The target is a GCN5-related N-acetyltransferase from Cyanophyceae.

Target sequence: MDLIQIQPVNYQQEKIVINTIRTLVFQQEQGVAPELEFDGQDETATHLLAYLNDKPVGTLRIRQLQPEIVKIERLAVLKPARGQGIGKKLMISALTLVQKNPQIKQVTLNAQDYIKKLYETLGFEQIGDRFDEAGIPHVKMIKQLPHS

Starting binder sequence: QSVEEIQERLYELAERVYRKAMKIAKRVKDEKLKKIIQEIATEFQEKMLQLALDIKRKENKEEEKQ

In silico complex, binder last:
């Protein structure tokens, strides 16, 4: 049986692992230019790592945009580890972490079209029309968080 | 040498080799040779990065048992 563990991590301590996962997924698989993928904002963001049987296989980051608004970005799962719900578990863990701060009222993200359904099952709603980000079509999505 | 140091060295080597190989490929006029250089550089980067992830898995398991 496979064990999936997800936890927040210190970026300085885990940055090689995080950057490796993102390079494999975004740069090698998706062709995202390195300078677009690594934008200088990782050191002030919150990062999660997902482990499958103690191997790091997935990540995402959470950035504060405004006092009440955070953005979830850079959701990545290594290709051999896909199909086991790790991306959904990463998102659930991120939402759980964000909800510990009652000041946060809204979570936003930019979704590639093909993964939009996952975010809808987590309570995100599309806002506006499709746009290009890093050469790939995206839609903006938001989730309003409960008051109490 | 710690596992984190080995991971860092593998990541830096993979990035450096890839960058230099792509600079060489830009100067190559023969499209077939250019494509071969790019493919080898890409495969090298992928293999080194996968190795860096695999090494950390083994070391963490031994430390957690103690």
């Amino acid at each position: 049986m496979d064990l999936i563990q997800i936890q927040p991590v210190n970026y300085q301590q885990e940055k090689i692992v995080i950057n490796t996962i993102r390079t494999l997924v975004f740069q090698q698989e998706q062709g995202v230019a390195p300078e677009l993928e690594f934008d200088g904002q990782d050191e002030t963001a919150t990062h999660l790592l997902a482990y499958l049987n103690d191997k790091p296989v997935g990540t995402l980051r959470i950035r504060q945009l405004q006092p009440e608004i955070v953005k979830i970005e850079r959701l990545a799962v290594l290709k051999p580890a896909r199909g086991q719900g790790i991306g959904k578990k990463l998102m659930i863990s991120a939402l759980t972490l964000v909800q510990k701060n009652p000041q946060i009222k809204q979570v936003t993200l930019n979704a590639q079209d093909y993964i939009k359904k996952l975010y809808e099952t987590l309570g995100f709603e599309q806002i506006g029309d499709r746009f290009d980000e890093a050469g790939i079509p995206h839609v903006k999505m938001i989730k309003q968080l409960p008051h109490s | 040498q710690s596992v984190e140091e080995i991971q860092e060295r593998l990541y830096e080597l993979a990035e450096r080799v890839y960058r230099k190989a792509m600079k060489i490929a830009k100067r190559v006029k023969d499209e077939k040779l250019k494509k071969i250089i790019q493919e080898i550089a890409t495969e090298f980067q992928e293999k080194m990065l996968q190795l860096a992830l695999d090494i950390k898995r083994k070391e963490n398991k031994e430390e957690e048992k103690q």

All structures and outcomes described here are computed rather than measured, with each design judged at its predicted binding interface.

## Round 1: Tyr11→Trp + Glu46→Phe

Tyr11, on the binder's first helix, rests against the target's Ile16, Asn19 and Thr20. Glu46, on its second helix, only grazes target Leu24 and Gln28. Together the changes are predicted to be damaging, and the starting design remains the running best.

The variant has no reliable bound arrangement from which to read new contacts. Both replacements are larger than the originals and may crowd the target helices, but either could be responsible.

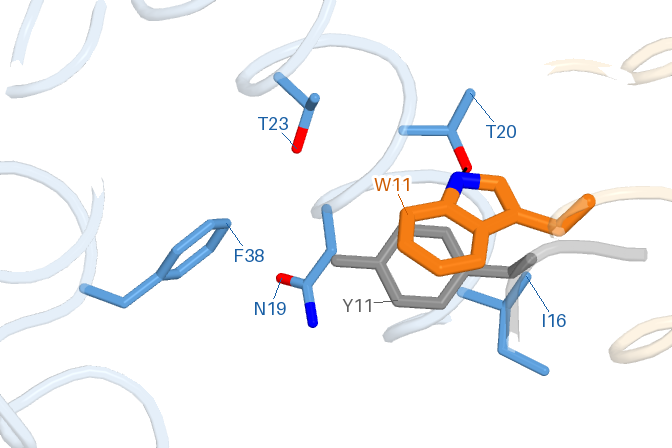
Binder Tyr11→Trp, with the old side chain in gray, the new one in orange, and target Ile16, Asn19, Thr20, Thr23 and Phe38 in blue. Dashes in these pictures mark polar contacts in a single prediction; the text goes by what most predictions agree on, which may be fewer bonds.

## Round 2: Gln45→Leu + Arg57→Glu

Both positions lie on the binder's second helix. Gln45 forms a hydrogen bond with target Gln28, while Arg57 has no lasting contact with the target. This pair is predicted to be damaging and is dropped.

The binder's placement becomes uncertain. Leucine's side chain cannot hydrogen-bond to Gln28, which suggests one cause, although the charge reversal at binder position 57 could also contribute.

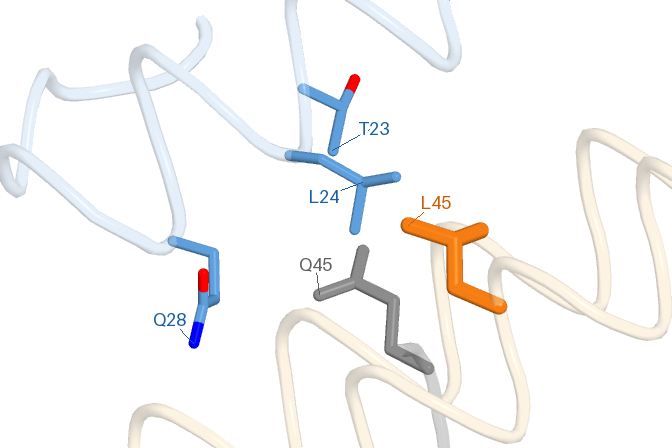
Binder Gln45→Leu beside target Thr23, Leu24 and Gln28.

## Round 3: Arg57→Gln

The binder's Arg57, which has no steady partner on the target, becomes a shorter, neutral residue. The change is predicted to be tolerated, with no clear gain, so the running best stays as it is.

Gln57 hydrogen-bonds to the backbone of target Asn53 and lies against target Lys55. Elsewhere, binder Gln45 and Glu46 settle against target Gln28 and Leu24, respectively, and binder Asn60 bonds to the backbone of target Asp54. These additions bring no evident benefit, a reminder that extra contacts need not make a better design.

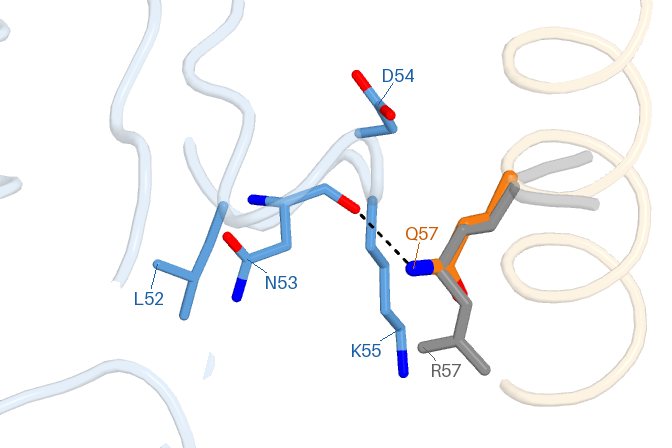
Binder Arg57→Gln near target Leu52, Asn53, Asp54 and Lys55.

## Round 4: Gln45→Leu + Asp54→Glu

On the second helix, binder Gln45 hydrogen-bonds to target Gln28, and binder Asp54 forms a salt bridge with target Lys55. The combination is predicted to be damaging, and neither change is kept.

No dependable complex emerges. Glutamate keeps the negative charge but adds a methylene group, which might misalign the salt bridge. Gln45→Leu has now appeared in two unfavorable pairs, making it a suspect, though it has not been tested alone.

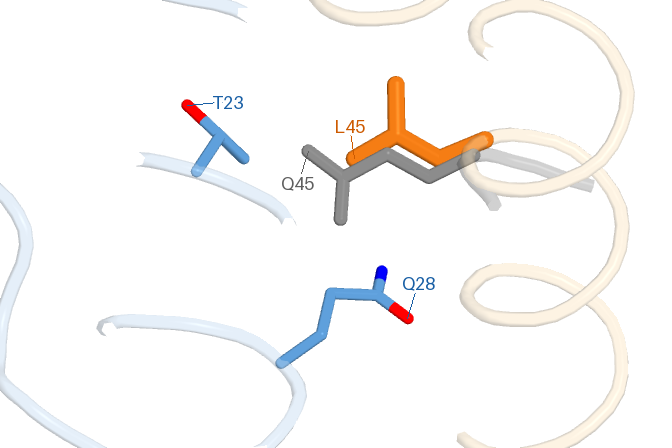
Binder Gln45→Leu near target Thr23 and Gln28, with the variant laid onto the earlier design's pose.

## Round 5: Arg57→Ala

This change trims the binder's Arg57, a long side chain without a steady target contact, to a methyl group. It is predicted to be advantageous, and the variant becomes the running best.

Ala57 sits against target Lys55. Binder Lys56 now rests on target Pro56, and binder Asn60 hydrogen-bonds to the backbone of target Asp54. Removing a positive charge near Lys55 may help, but glutamine did that too without a clear gain. Alanine's small size and strong preference for helices are therefore likelier explanations.

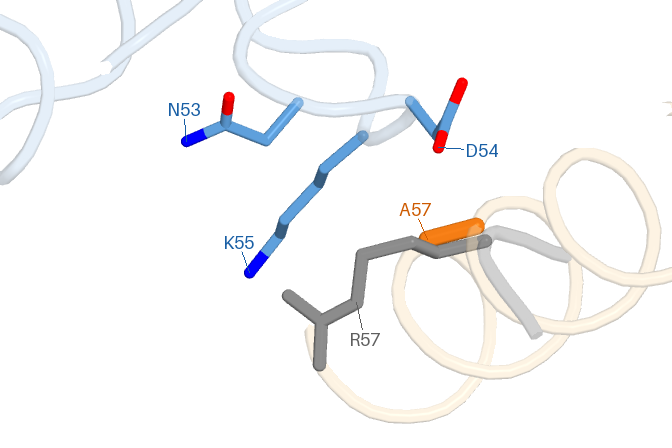
Binder Arg57→Ala beside target Asn53, Asp54 and Lys55.

## Round 6: Gln7→Glu + Leu53→Ala

Gln7, on the binder's first helix, just brushes target Ile16 and Val17. Leu53, on the second, nestles against target Thr20, Ile21 and Lys55. The pair is predicted to be severely damaging, so the running best stands.

The variant cannot be placed on the target with confidence. Shortening Leu53 would leave a gap in the middle of the interface, which seems the likelier cause, but the new charge at binder position 7 cannot be excluded.

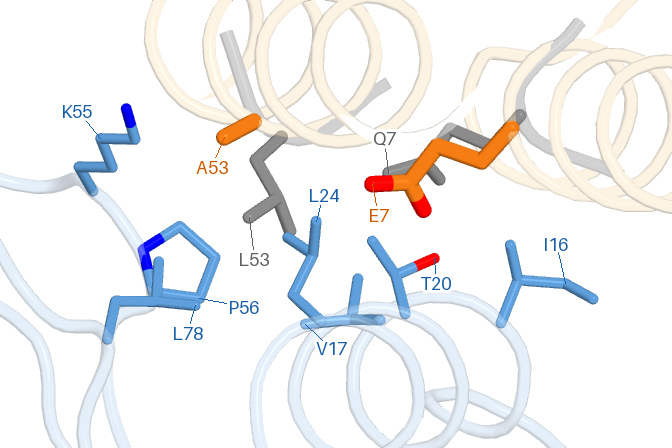
Binder Leu53→Ala and Gln7→Glu, laid onto the earlier design's pose, with target Ile16, Val17, Thr20, Leu24, Lys55, Pro56 and Leu78.

## Round 7: Gln50→Glu + Lys61→Asn

Along the binder's second helix, Gln50 hydrogen-bonds to target Lys55, and Lys61 lightly touches target Asp54. Changing both is predicted to be damaging, and the variant is set aside.

Glutamate might seem a natural partner for Lys55, yet no convincing bound structure results. That lysine already pairs with binder Asp54, so a second acid may add little, while replacing Lys61 removes a positive charge near the target's own Asp54. The two effects cannot be separated.

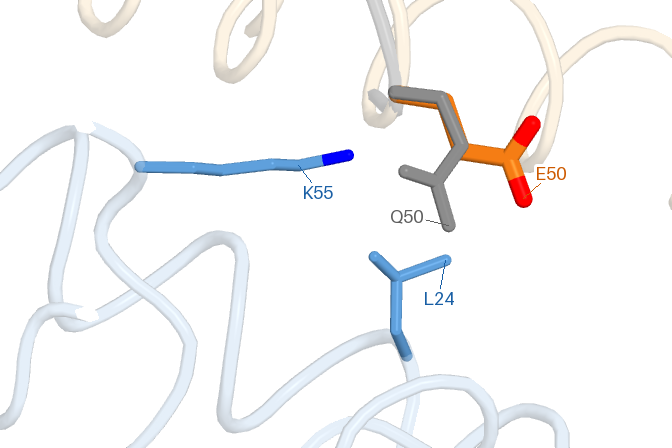
Binder Gln50→Glu near target Leu24 and Lys55.

## Round 8: Lys56→Leu

Binder Lys56, on the second helix, makes a salt bridge with target Glu14 and lies across target Val17 and Pro56. Leucine here is predicted to be highly damaging and is not carried forward.

The binding arrangement is no longer well defined. Lysine offers both a nonpolar stem for Val17 and Pro56 and a polar tip for Glu14. Leucine is shorter and entirely nonpolar, so it probably leaves the glutamate without a partner.

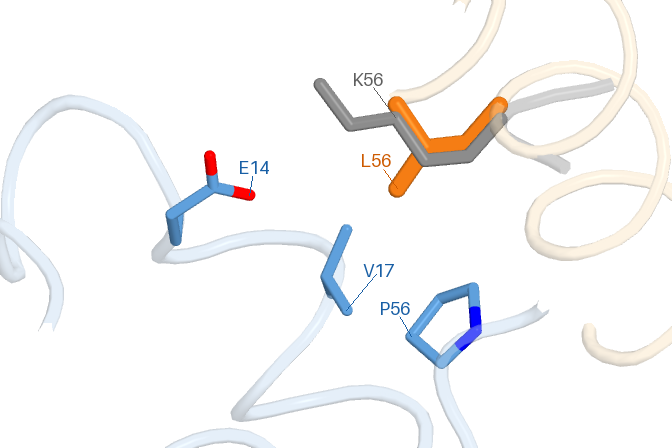
Binder Lys56→Leu with target Glu14, Val17 and Pro56.

## Round 9: Leu49→Pro + Ala57→Phe

In the second helix, binder Leu49 covers target Thr20, Thr23 and Leu24, while binder Ala57 rests on target Lys55. These changes are predicted to be very damaging, leaving the running best in place.

No trustworthy complex is obtained, and both changes offer plausible reasons. Proline lacks the backbone NH needed for a helical hydrogen bond and may kink the helix. Phenylalanine adds bulk where a small residue has done well.

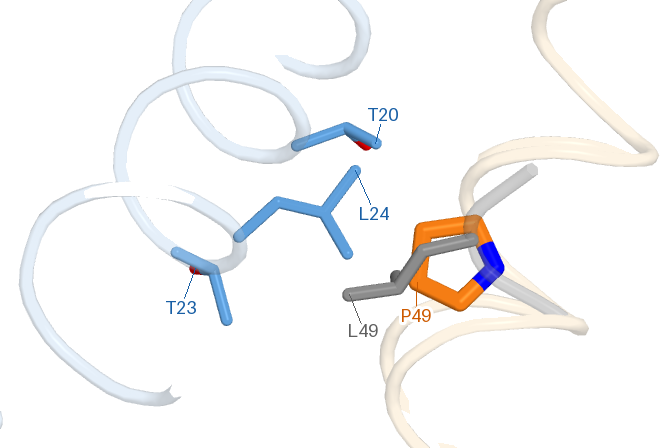
Binder Leu49→Pro against target Thr20, Thr23 and Leu24, with the variant laid onto the earlier design's pose.

## Round 10: Asp54→Ala

The binder's Asp54, on the second helix, forms the salt bridge to target Lys55. On its own, the change to alanine is predicted to be damaging, and the aspartate stays.

The binder again lacks a reliable position on the target. Alanine cannot pair with lysine, so this single change supports the idea that the salt bridge helps hold the interface together.

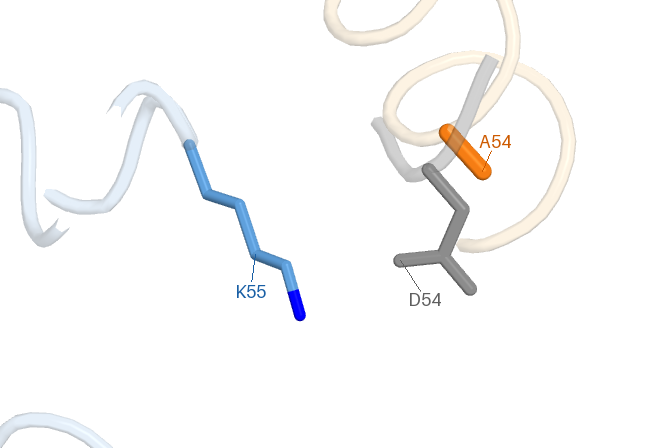
Binder Asp54→Ala opposite target Lys55.

## Round 11: Val28→Thr + Ala52→Val

Val28 lies in a binder loop and Ala52 in the second helix, and neither touches the target consistently. The pair is predicted to be strongly advantageous, and both changes enter the running best.

Binder Val52 now reaches target Thr20, while binder Thr28 still has no steady contact. Valine's two additional methyl groups plausibly fill space beside binder Leu49 and Leu53, extending the nonpolar patch. Threonine could also help by making the loop more polar, so the gain belongs to the pair.

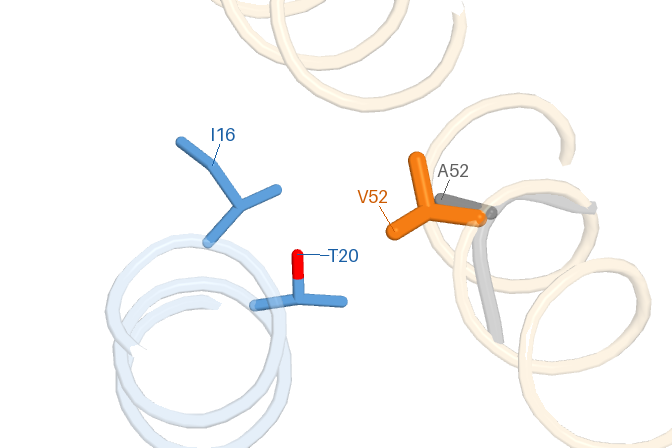
Binder Ala52→Val near target Ile16 and Thr20.

## Round 12: Thr42→Ser

Thr42, on the binder's second helix, is linked to target Gln28 by a backbone hydrogen bond. Serine is predicted to be tolerated, but without a clear advantage it is not adopted.

Ser42 makes the same bond. Because the interaction runs through the backbone, threonine's extra methyl group probably matters little.

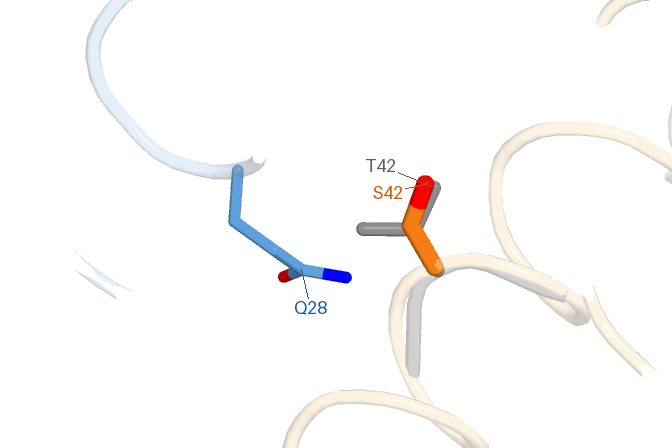
Binder Thr42→Ser beside target Gln28.

## Round 13: Leu49→Phe + Asn60→Phe

Binder Leu49 lies on target Thr20, Thr23 and Leu24. Farther along the second helix, Asn60 rests against target Asp54 and hydrogen-bonds to its backbone. The two phenylalanines are predicted to be severely damaging, and both are discarded.

Phe49 touches the same target residues as leucine did, but Phe60 loses its hold on the target. Binder Leu53 gains contact with target Val17 and leaves target Leu78, and binder Tyr11 loses a hydrogen bond to target Thr23. Binder Glu64 also moves away from target Asp54, but easing that repulsion evidently does not compensate. The rings may shift the binder's seating, though neither is tested separately.

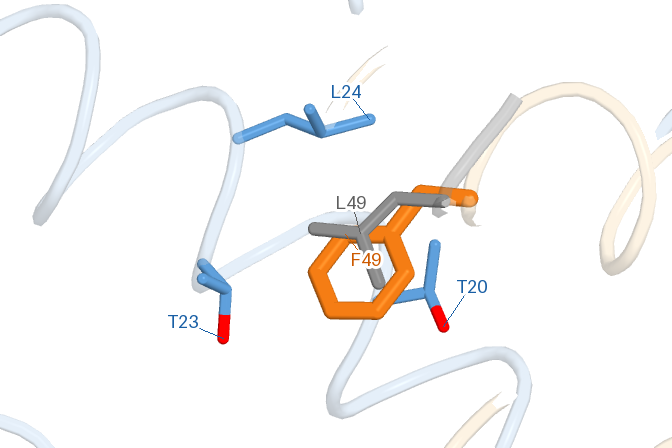
Binder Leu49→Phe against target Thr20, Thr23 and Leu24.

## Round 14: Lys56→Tyr

The binder's Lys56 pairs with target Glu14 and stretches over target Val17 and Pro56. Tyrosine is predicted to be tolerated, performing about as well, so the running best keeps lysine.

Tyr56 hydrogen-bonds to target Glu14 and Tyr51 and presses against both, as well as Val17 and Pro56. In exchange, binder Tyr11 loses its contact with target Thr20 and its bond to Thr23, and binder Gln50 loses its bond to target Lys55. Taken with the leucine result, this suggests that the position needs a long side chain with a polar tip, which need not be charged.

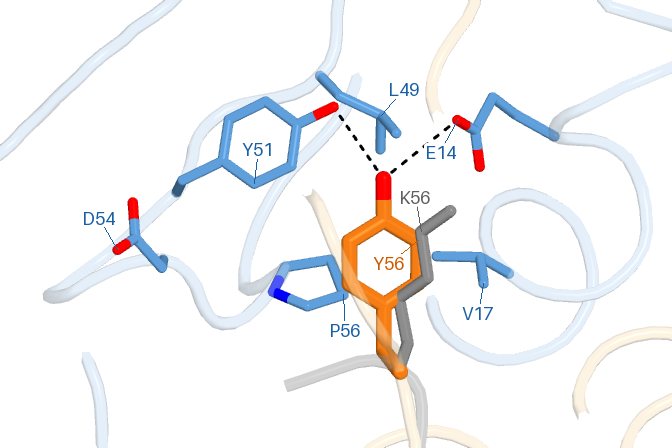
Binder Lys56→Tyr among target Glu14, Val17, Leu49, Tyr51, Asp54 and Pro56.

## Round 15: Leu53→Tyr

Binder Leu53, on the second helix, fits among target Thr20, Ile21, Lys55 and Leu78. This single change is predicted to be highly damaging, and leucine is retained.

The variant has no credible bound arrangement. Tyrosine is probably too long and rigid for this largely nonpolar recess, and its hydroxyl may be buried without a partner. Alanine also fared badly here, albeit alongside another change, which is consistent with a close fit to leucine's size.

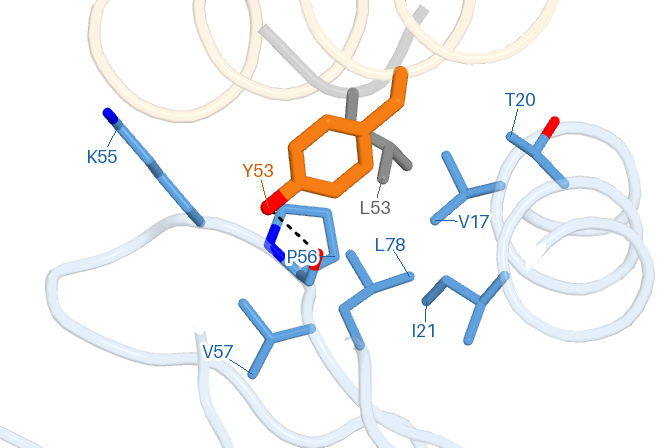
Binder Leu53→Tyr among target Val17, Thr20, Ile21, Lys55, Pro56, Val57 and Leu78.

## Round 16: Gln7→Met + Glu64→Lys

Gln7, on the binder's first helix, skims target Ile16 and Val17. Glu64, near the end of the second, holds its negative charge close to target Asp54. The pair is predicted to be advantageous and is carried into the running best.

Lys64 lies against target Asp54 and forms a salt bridge with it, whereas Met7 makes only the faint contacts glutamine did. Turning repulsion into attraction is the likeliest explanation, although a contribution from methionine remains possible.

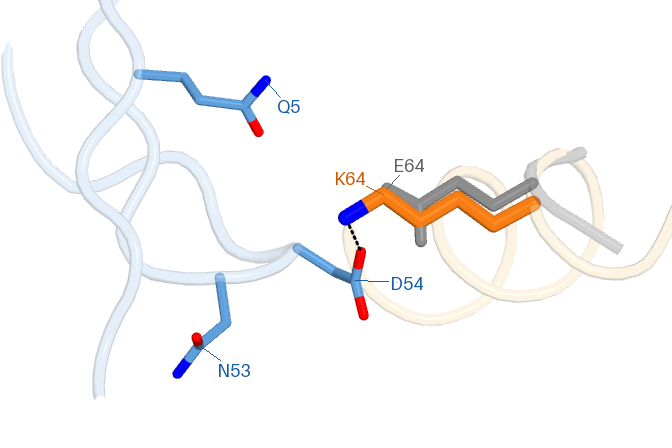
Binder Glu64→Lys near target Gln5, Asn53 and Asp54.

## The overall best

The best design carries Gln7→Met + Val28→Thr + Ala52→Val + Arg57→Ala + Glu64→Lys. It is predicted to be far better than the starting design, and its interface is modelled with confidence.

Final binder sequence: QSVEEIMERLYELAERVYRKAMKIAKRTKDEKLKKIIQEIATEFQEKMLQLVLDIKAKENKEEKKQ

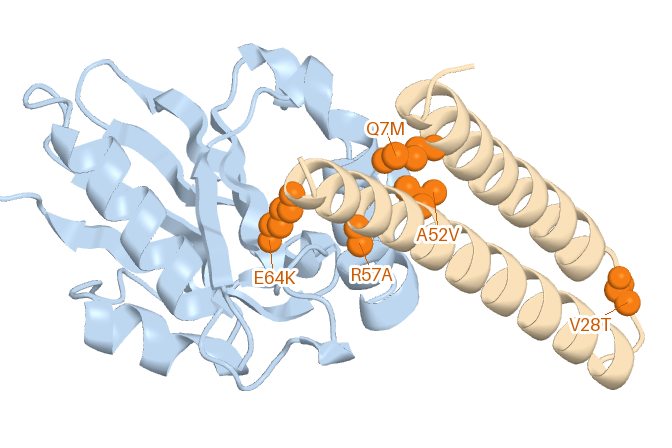
The whole final complex, with the target in pale blue, the binder in pale orange and the side chains that differ from the start as orange spheres.

## What this target wants from a binder

The predictions favor a helix that lays medium-sized nonpolar side chains across target Thr20, Ile21, Thr23, Leu24 and Leu78. Binder Leu49 and Leu53 carry this patch, and the neighboring Val52 arrived in the most advantageous pair. From the first helix, binder Glu8 and Tyr11 add contacts around target Ile16, with Tyr11 also bonding to target Thr23.

Around that patch, the predictions favor matched polar partners. Binder Asp54 and Gln50 engage target Lys55, and binder position 56 suits a long, polar-tipped residue, lysine or tyrosine, that reaches target Glu14. Small Ala57 fits beside target Lys55, while binder Asn60, Lys61 and Lys64 surround target Asp54 with a hydrogen bond and positive charge. At the other end, target Gln28 bonds to binder Gln45 and to binder position 42, where threonine and serine both serve.

The clearest things to avoid, each supported by a single change, are tyrosine at binder position 53, leucine at 56 and alanine at 54. Paired changes also caution against proline in the second helix, alanine at 53, leucine at 45, and added aromatic bulk at 11, 46, 49, 57 or 60, although their individual effects remain unresolved.